# Recognizing the helices and strand edge of RelE

A lysine projects from a helix of the bacterial addiction module toxin RelE, offering an antibody two kinds of contact: a hydrocarbon stem to lie against and a charged tip to pair with.

The target sequence: MSYRIELTENFKKEAKRLIKKYASLRTEILELGKELAENPTTGIPLGNDVYKIRLGVASKNKGKAGGARVITFVKIIDETVYLLSIYSKGEIDSLTDNEIIDLIRDYL

The starting antibody Fv: VH: QVQLVESGGGLIQPGGSLRLSCAVSGFFFLAEAMTWVRQAPGKGLEWVSVIYAGGRTYYADSVVGRFTISRDNSKNTLYLQMNSLRAEDTAVYYCASSNNLLNFTNAIVYWGQGTLVTVSS VL: DIQMTQSPSTLSASVGDRVTITCRASQSVGDNLAWYQQKPGKAPKLLIYDASTLQSGVPSRFSGSGSGTEFTLTISSLQPDDFATYYCQQDYDHKRLTFGQGTKVDIK

This is the structural model for those sequences.
């Protein structure tokens, strides 16, 4: 069964900001959503069913190589992947555990 | 092409029950919030209910406890179970969808043509 | 719930007129506001989302402005196709996606 993909309100806010800089990101997020529906545990595990995904961004040129990072929460019992956060490589090194807990709280 | 096709409307007596269906095609249903919006004859639009991709549901105060929104992702179908119907529930019911993956908003991009529910003695 | 109040309730205008419709929220909704057009017997159509972003395929004579609690839809030069009813909707409170009462634009 394919997993459902829910974009959290925080993710949508952050994605709107990044798309102003990187218009191709719309397409990359769409393709990520389709991939996650079939492979929900994609990415580097951060514990507690949270994953960090490196997302390529085609609208960055060669001098700006590198992509975005997407933080997901996989709620296995509901067969749902929550897209919690998206940020550009170099803006943020990582989210703290408390930041991740705050992002998940409403979806538990 | 995106299609949202409502069905299940009709005439029902007060206190009765009715189940609306909305068949969906042409977009990535697993990622979208689905919404019912109604419009009483000669009146404005009234938000009724939303179901998010992950299954969380919310209802307008006027229908909470009487209506149940649900989705069957394997059939690309949205439902509205309407119980304890009242005359004030008489309306055209629209199935509606956001486009989260492109617009990142809960604004409604896709609308069905509506199905009429008439609640009358 | 966040109440959305439109003004005026009706207006009469001639082809070529500049038309302005106001939507007021009972509390701040940031820029999470959409505008819809509805013609008799038809489903509504999205014109503007995020207060000022024009939906694909919508004529450029439509524009939106405002943030917080006060929003405006403007039609710069009214066309025959624009005689319709217009609704605002907030999507700030993702649990209650309330509409305004509507503004009917009639031919003078």
């Amino acid at each position: 069964m394919s997993y459902r993909i829910e974009l959290t309100e925080n993710f949508k806010k952050e994605a709107k900001r990044l798309i102003k800089k990187y218009a191709s990101l719309r397409t990359e997020i769409l393709e990520l959503g389709k991939e996650l529906a079939e492979n929900p545990t994609t990415g580097i595990p951060l514990g507690n069913d949270v994953y960090k995904i490196r997302l390529g961004v085609a609208s960055k040129n060669k001098g700006k190589a590198g992509g975005a990072r997407v933080i997901t929460f996989v709620k296995i019992i509901d067969e749902t992947v929550y897209l919690l956060s998206i940020y550009s490589k170099g803006e943020i090194d990582s989210l703290t555990d408390n930041e991740i807990i705050d992002l998940i709280r409403d979806y538990l | 092409q995106v299609q949202l096709v409502e069905s299940g409307g009709g005439l029902i007596q007060p206190g009765g029950s009715l189940r609306l269906s909305c068949a969906v095609s042409g977009f990535f249903f697993l990622a979208e919030a689905m919404t019912w919006v109604r419009q009483a004859p000669g009146k404005g639009l009234e938000w009724v209910s939303v179901i998010y991709a992950g299954g969380r549901t919310y209802y307008a105060d006027s229908v909470v406890g009487r209506f149940t929104i649900s989705r069957d992702n394997s059939k690309n179908t949205l439902y509205l179970q309407m119980n304890s119907l009242r005359a004030e529930d008489t309306a055209v019911y629209y199935c509606a969808s956001s486009n989260n993956l492109l617009n990142f908003t809960n604004a409604i991009v896709y609308w069905g043509q509506g199905t009429l529910v008439t609640v009358s003695s | 719930d966040i109440q959305m109040t439109q003004s005026p309730s009706t207006l009469s205008a001639s082809v070529g007129d500049r038309v302005t419709i106001t939507c007021r929220a009972s509390q701040s909704v940031g820029d999470n506001l959409a505008w819809y057009q509805q013609k008799p017997g038809k489903a509504p159509k999205l014109l503007i989302y995020d207060a000022s972003t024009l939906q694909s395929g919508v004529p450029s004579r439509f524009s939106g402005s405002g943030s917080g609690t006060e929003f405006t839809l403007t039609i710069s030069s009214l066309q025959p196709d624009d005689f319709a009813t217009y609704y605002c909707q907030q999507d700030y409170d993702h649990k209650r996606l309330t509409f305004g009462q509507g503004t009917k634009v009639d031919i003078k």

That lysine is Lys16. Antibody residues are marked HC (heavy chain) or LC (light chain), unmarked residues belong to RelE, and numbering is sequential along each chain. Every structure and outcome here is a computed view of the interface, with no laboratory measurement behind it.

At the start, LC Asp50 forms a salt bridge with Lys16, while HC Phe104 lies among Leu7, Lys12, Ala15, Lys16, Ile19 and Ile29. Along a neighboring strand, HC Leu30 pairs backbones with Ile5, and HC Gly54 and HC Arg56 engage Glu6. Each trial modifies the running best, initially this design.

## The strand edge and the Lys12 helix

Trial 1 swaps HC leucine 30 to phenylalanine and HC asparagine 106 to tryptophan, and the variant is predicted to bind far worse. HC Phe30 touches Ile5 and Ala37 but gives up Arg4 and the backbone hydrogen bond. HC Trp106 bonds to Glu9 instead of Lys12, against which it now rests. Either larger ring may disturb the fit.

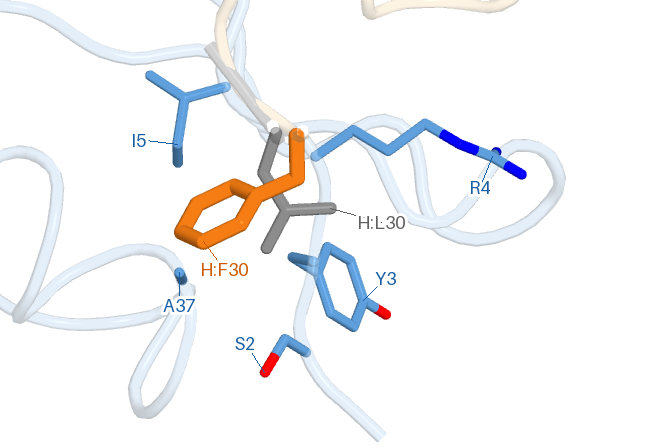
HC leucine 30 to phenylalanine near Arg4, Ile5 and Ala37, with the old side chain gray, the new one orange and target residues blue. These views use one predicted model apiece and draw its polar contacts as dashes; only those that persist from model to model count as bonds in the text.

Trial 2 combines HC phenylalanine 28 to tryptophan, HC glycine 54 to alanine and HC asparagine 106 to tryptophan. Predicted binding is much worse. The original residues meet Gly33 and Lys34, Glu6, and Lys12, respectively, whereas the variant cannot be placed reliably. All three swaps add bulk, so crowding is plausible.

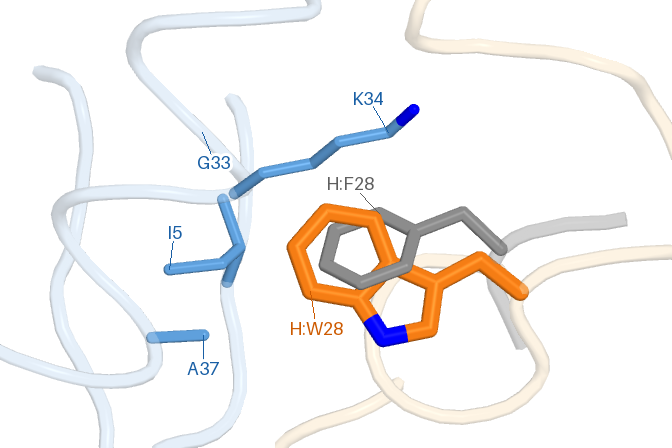
HC phenylalanine 28 to tryptophan beside Gly33, Lys34 and Ala37.

With HC leucine 30 to tyrosine, HC tyrosine 52 to asparagine and HC phenylalanine 104 to glutamate, trial 3 is also predicted to bind far worse. No dependable complex emerges. Putting a carboxylate in the largely nonpolar seat of HC Phe104 is probably costly, though the other swaps may contribute.

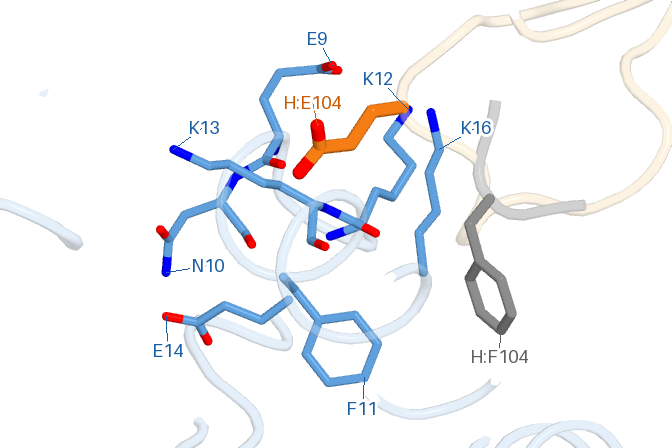
HC phenylalanine 104 to glutamate, overlaid on the earlier pose near Phe11, Lys12 and Lys16.

## The charged rim

Trial 4 changes HC phenylalanine 28 to tyrosine, HC arginine 56 to tyrosine and HC threonine 105 to aspartate. It is predicted to bind worse. HC Tyr28 loses hold of Gly33 and Lys34, and HC Tyr56 trades the Glu6 salt bridge for hydrogen bonds to the backbone of Asp106 and Tyr107. Gains that include a salt bridge from HC Asp105 to Lys16 apparently fail to compensate.

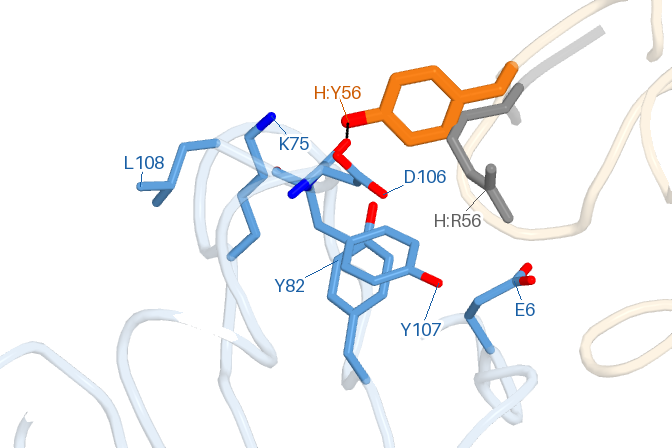
HC arginine 56 to tyrosine near Glu6, Asp106 and Tyr107.

In trial 5, HC tyrosine 52 to phenylalanine, LC aspartate 50 to lysine and LC histidine 94 to phenylalanine give far worse predicted binding. The new contacts are uncertain. LC Lys50 puts a positive charge where an acid paired with Lys16, making repulsion a likely factor.

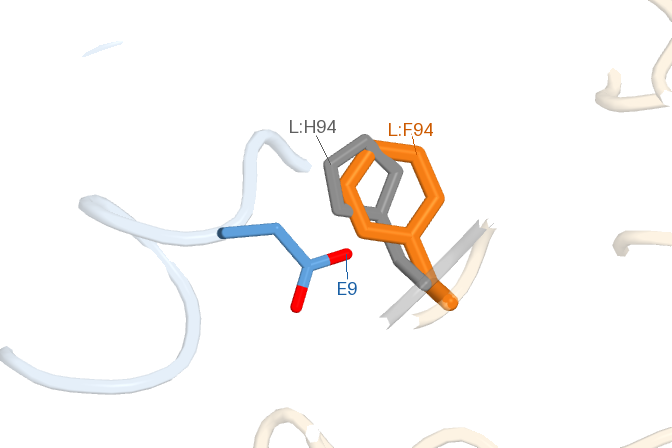
LC histidine 94 to phenylalanine beside Glu9, superimposed on the earlier pose.

Trial 6 swaps HC phenylalanine 28 to arginine, HC asparagine 103 to aspartate and LC asparagine 32 to tyrosine, and is predicted to bind worse. LC Tyr32 settles against Lys16, while HC Asp103 only grazes the target, as the asparagine does. HC Arg28 loses the contacts with Gly33 and Lys34, perhaps because a cation is a poor neighbor for lysine.

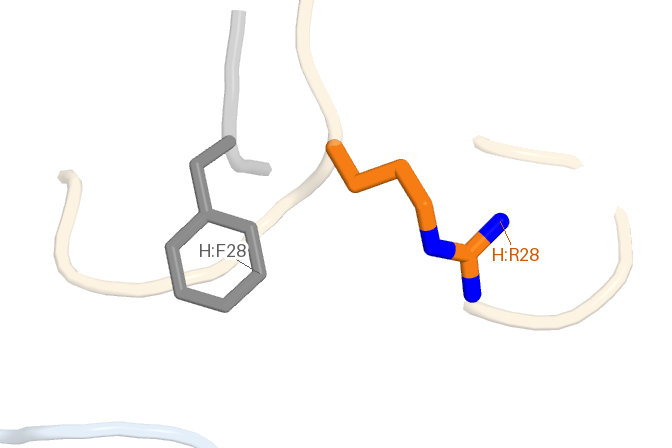
HC phenylalanine 28 to arginine, with the old binder overlaid on the new pose and no target residue near enough to draw.

Trial 7 pairs HC arginine 56 to glycine with HC leucine 102 to phenylalanine. Predicted binding is about the same. HC Phe102 keeps the backbone hydrogen bond to Arg26 and adds packing there, while the Glu6 salt bridge and some packing elsewhere disappear. Either that bridge matters little or the gains offset it.

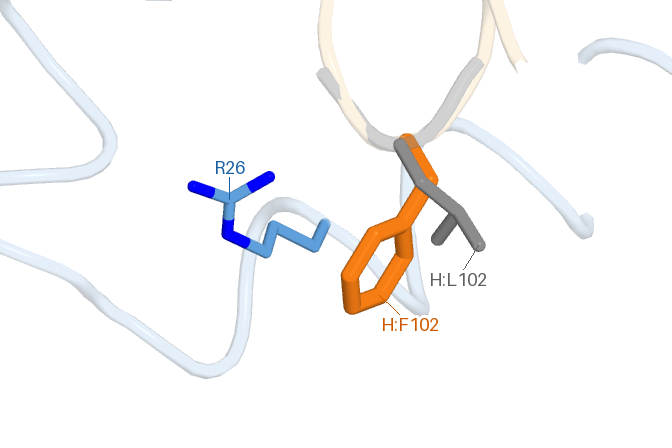
HC leucine 102 to phenylalanine next to Arg26.

## Between Ile5 and Lys34

HC phenylalanine 28 to methionine and HC leucine 30 to asparagine, in trial 8, leave predicted binding essentially unchanged. HC Met28 retains Lys34 but not Gly33. HC Asn30 exchanges packing against Arg4 for a hydrogen bond to the Tyr3 backbone and still pairs with Ile5, which may explain the tolerance. The starting design remains the running best.

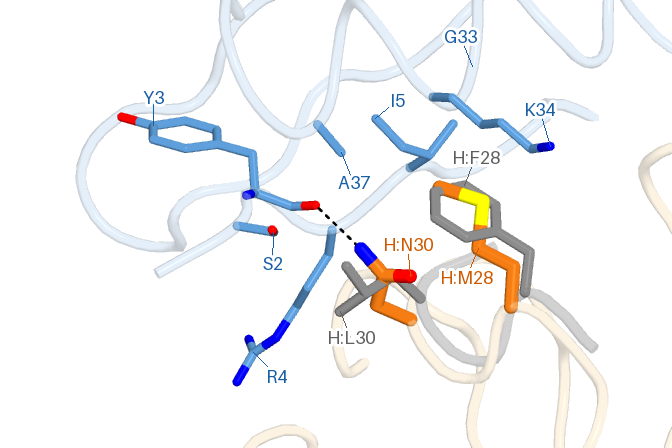
HC leucine 30 to asparagine and HC phenylalanine 28 to methionine near Tyr3, Ile5 and Lys34.

Trial 9 makes three swaps: HC phenylalanine 28 to methionine, HC alanine 53 to proline and LC histidine 94 to tyrosine. The variant is predicted to bind better and becomes the running best. HC Met28 keeps contact with Lys34, as LC Tyr94 does with Glu9. HC Pro53 reaches Ile5 as well as Glu6, and its ring may steady the loop, although its effect is not isolated.

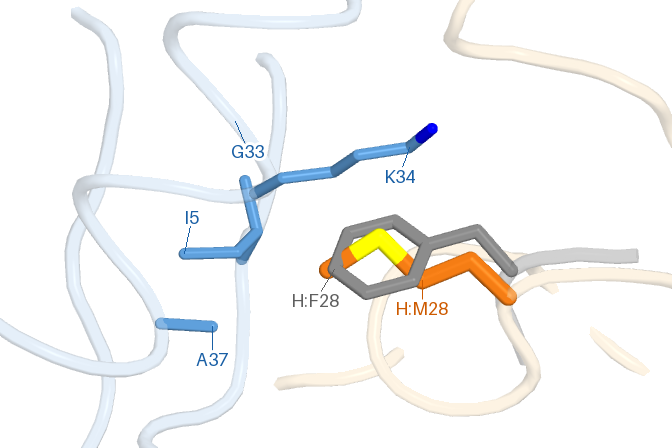
HC phenylalanine 28 to methionine beside Gly33, Lys34 and Ala37.

## The third HC loop across the helices

Trial 10, HC phenylalanine 104 to leucine with HC isoleucine 108 to leucine, is predicted to bind better, and both swaps carry forward. HC Leu104 holds Lys12, Ala15 and Lys16 but no longer reaches Leu7, Ile19 or Ile29. HC position 108 has no stable contact in either form. HC Asn100 gains packing against Lys12, but the contacts do not readily explain the improvement.

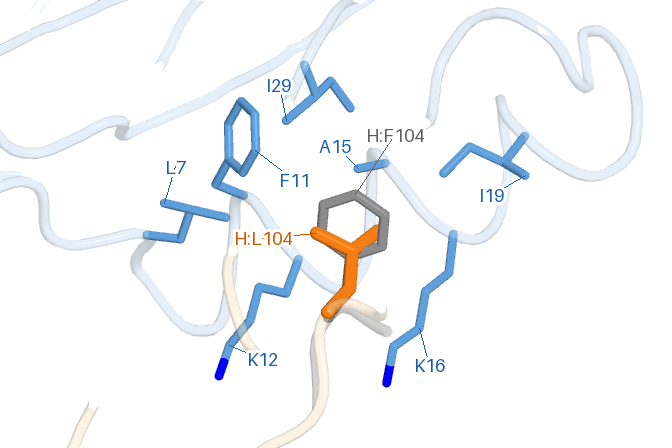
HC phenylalanine 104 to leucine among Leu7, Lys12, Ala15, Lys16 and Ile19.

Trial 11 changes HC asparagine 99 to glycine, HC asparagine 100 to glutamine and HC leucine 102 to glutamate. Predicted binding is better, so all three join the running best. HC Gln100 keeps the hydrogen bond to Lys12, and HC Glu102 replaces packing against Arg26 with a backbone hydrogen bond. HC Leu101 gains Gly33 as HC Leu104 loses Ala15. The acid may suit this basic patch, while HC Gly99, still out of contact, may let the loop relax.

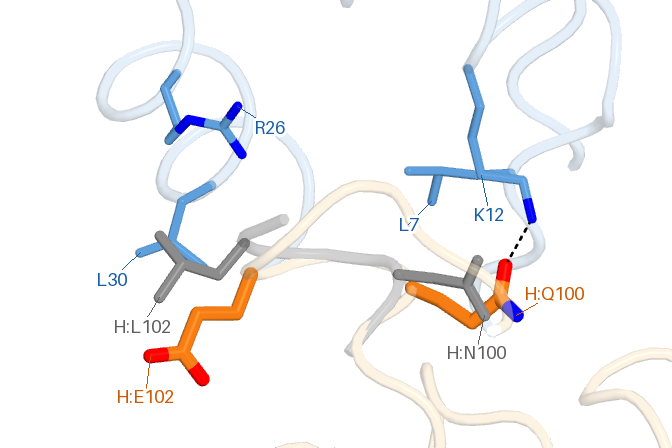
HC asparagine 100 to glutamine and HC leucine 102 to glutamate near Lys12, Arg26 and Leu30.

After HC leucine 101 to asparagine, HC asparagine 106 to tyrosine and LC aspartate 50 to glycine, the trial 12 variant is predicted to bind far worse. Its placement is unresolved. The swaps remove a nonpolar contact with Leu7, Ile29, Leu30 and Gly33, an amide bonded to Glu9 and Lys12, and the charge partner of Lys16. Any of these losses could matter.

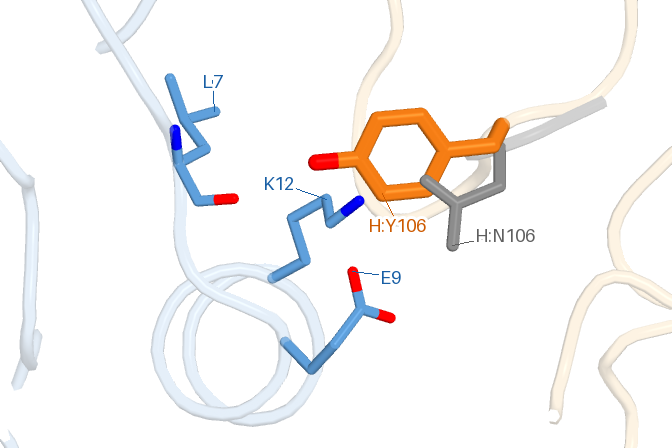
HC asparagine 106 to tyrosine, laid over the earlier pose near Leu7, Glu9 and Lys12.

## The HC loops along Arg4 to Glu6

Trial 13 swaps HC leucine 30 to arginine, HC tyrosine 52 to glycine and HC asparagine 103 to lysine. It is predicted to bind much worse. Both new cations preserve their predecessors' contacts, yet HC Glu102 loses its bond to Arg26 and HC Leu104 leaves Lys12. Positive charge near Arg4 and Arg26 may be unfavorable, or HC Tyr52, which only brushes Glu6, may support the loops.

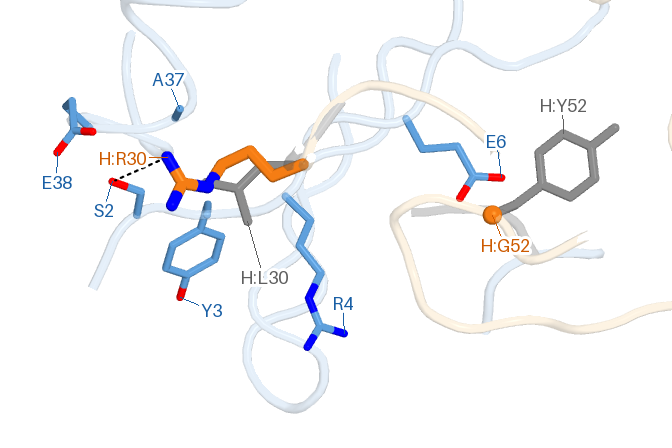
HC leucine 30 to arginine and HC tyrosine 52 to glycine near Ser2, Arg4 and Glu6.

For trial 14, HC phenylalanine 27 to histidine with HC proline 53 to phenylalanine, the prediction is far worse binding. HC His27 lets go of Lys34, and HC Phe53 meets Arg4 instead of Ile5 and Glu6. LC Asn32 gains a hydrogen bond to Lys16, but HC Gln100 and HC Leu104 both lose Lys12, suggesting a wider shift in fit.

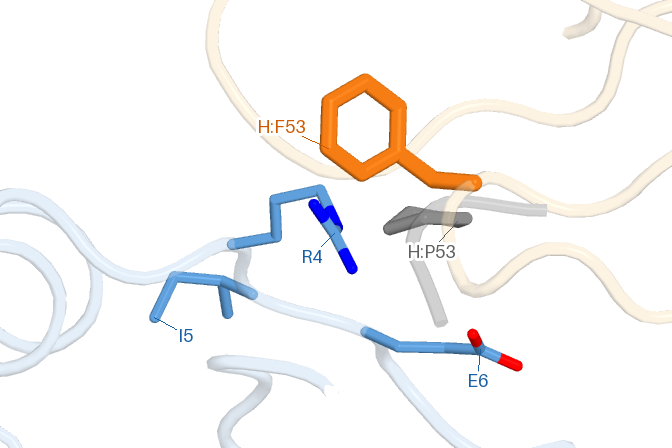
HC proline 53 to phenylalanine beside Arg4, Ile5 and Glu6.

Trial 15 combines HC alanine 31 to valine, HC proline 53 to methionine and HC leucine 104 to aspartate, and is predicted to bind far worse. There is no trustworthy structure to inspect. Losing the proline against Ile5 and Glu6 may hurt, as may placing an acid where leucine lies against Lys12 and Lys16.

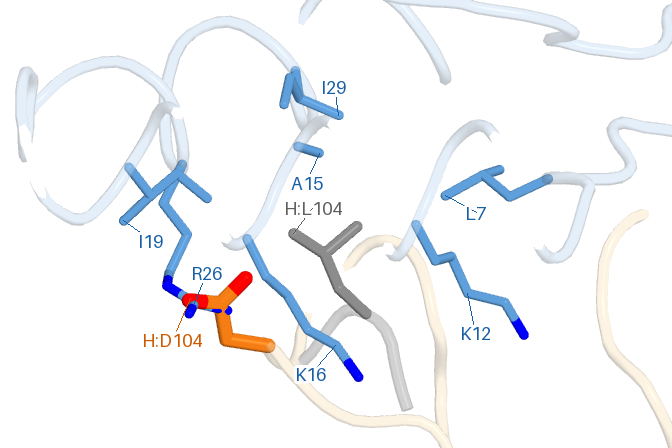
HC leucine 104 to aspartate, superimposed on the earlier pose near Lys12, Ala15 and Lys16.

## What the RelE surface wants

The overall best is the trial 11 design, which carries the swaps of trials 9, 10 and 11. It is predicted to bind far better than the start, with a confidently modelled interface.

Its sequence: VH: QVQLVESGGGLIQPGGSLRLSCAVSGFMFLAEAMTWVRQAPGKGLEWVSVIYPGGRTYYADSVVGRFTISRDNSKNTLYLQMNSLRAEDTAVYYCASSGQLENLTNALVYWGQGTLVTVSS VL: DIQMTQSPSTLSASVGDRVTITCRASQSVGDNLAWYQQKPGKAPKLLIYDASTLQSGVPSRFSGSGSGTEFTLTISSLQPDDFATYYCQQDYDYKRLTFGQGTKVDIK

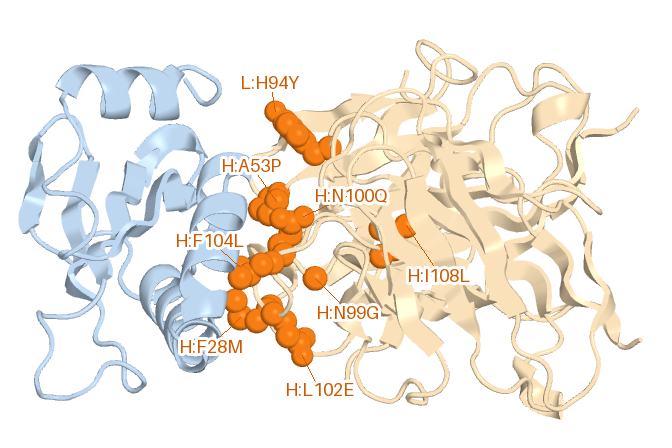
The final complex, with RelE pale blue, the antibody pale orange and side chains that differ from the start as orange spheres.

Across the helices, the predictions favor nonpolar side chains at HC positions 101 and 104, with leucine sufficient at both. Polar partners surround them: HC Gln100 and HC Asn106 for Lys12, LC Asp50 for Lys16, and backbone hydrogen bonds from HC Glu102 and HC Asn103 to Arg26. LC Tyr94 covers Glu9.

Along the strand, they favor backbone pairing between HC position 30 and Ile5, a compact residue such as proline at HC position 53, and HC Gly54 bonded to Glu6. Nearby, HC Phe27 and HC Met28 give Lys34 a nonpolar surface.

The predictions disfavor variants with an acid at HC position 104, long or bulky side chains at HC positions 53 and 106, an aromatic ring or arginine at HC position 30, or a replacement for HC Tyr52 or LC Asp50. Because every trial combines swaps, each of these preferences remains an inference.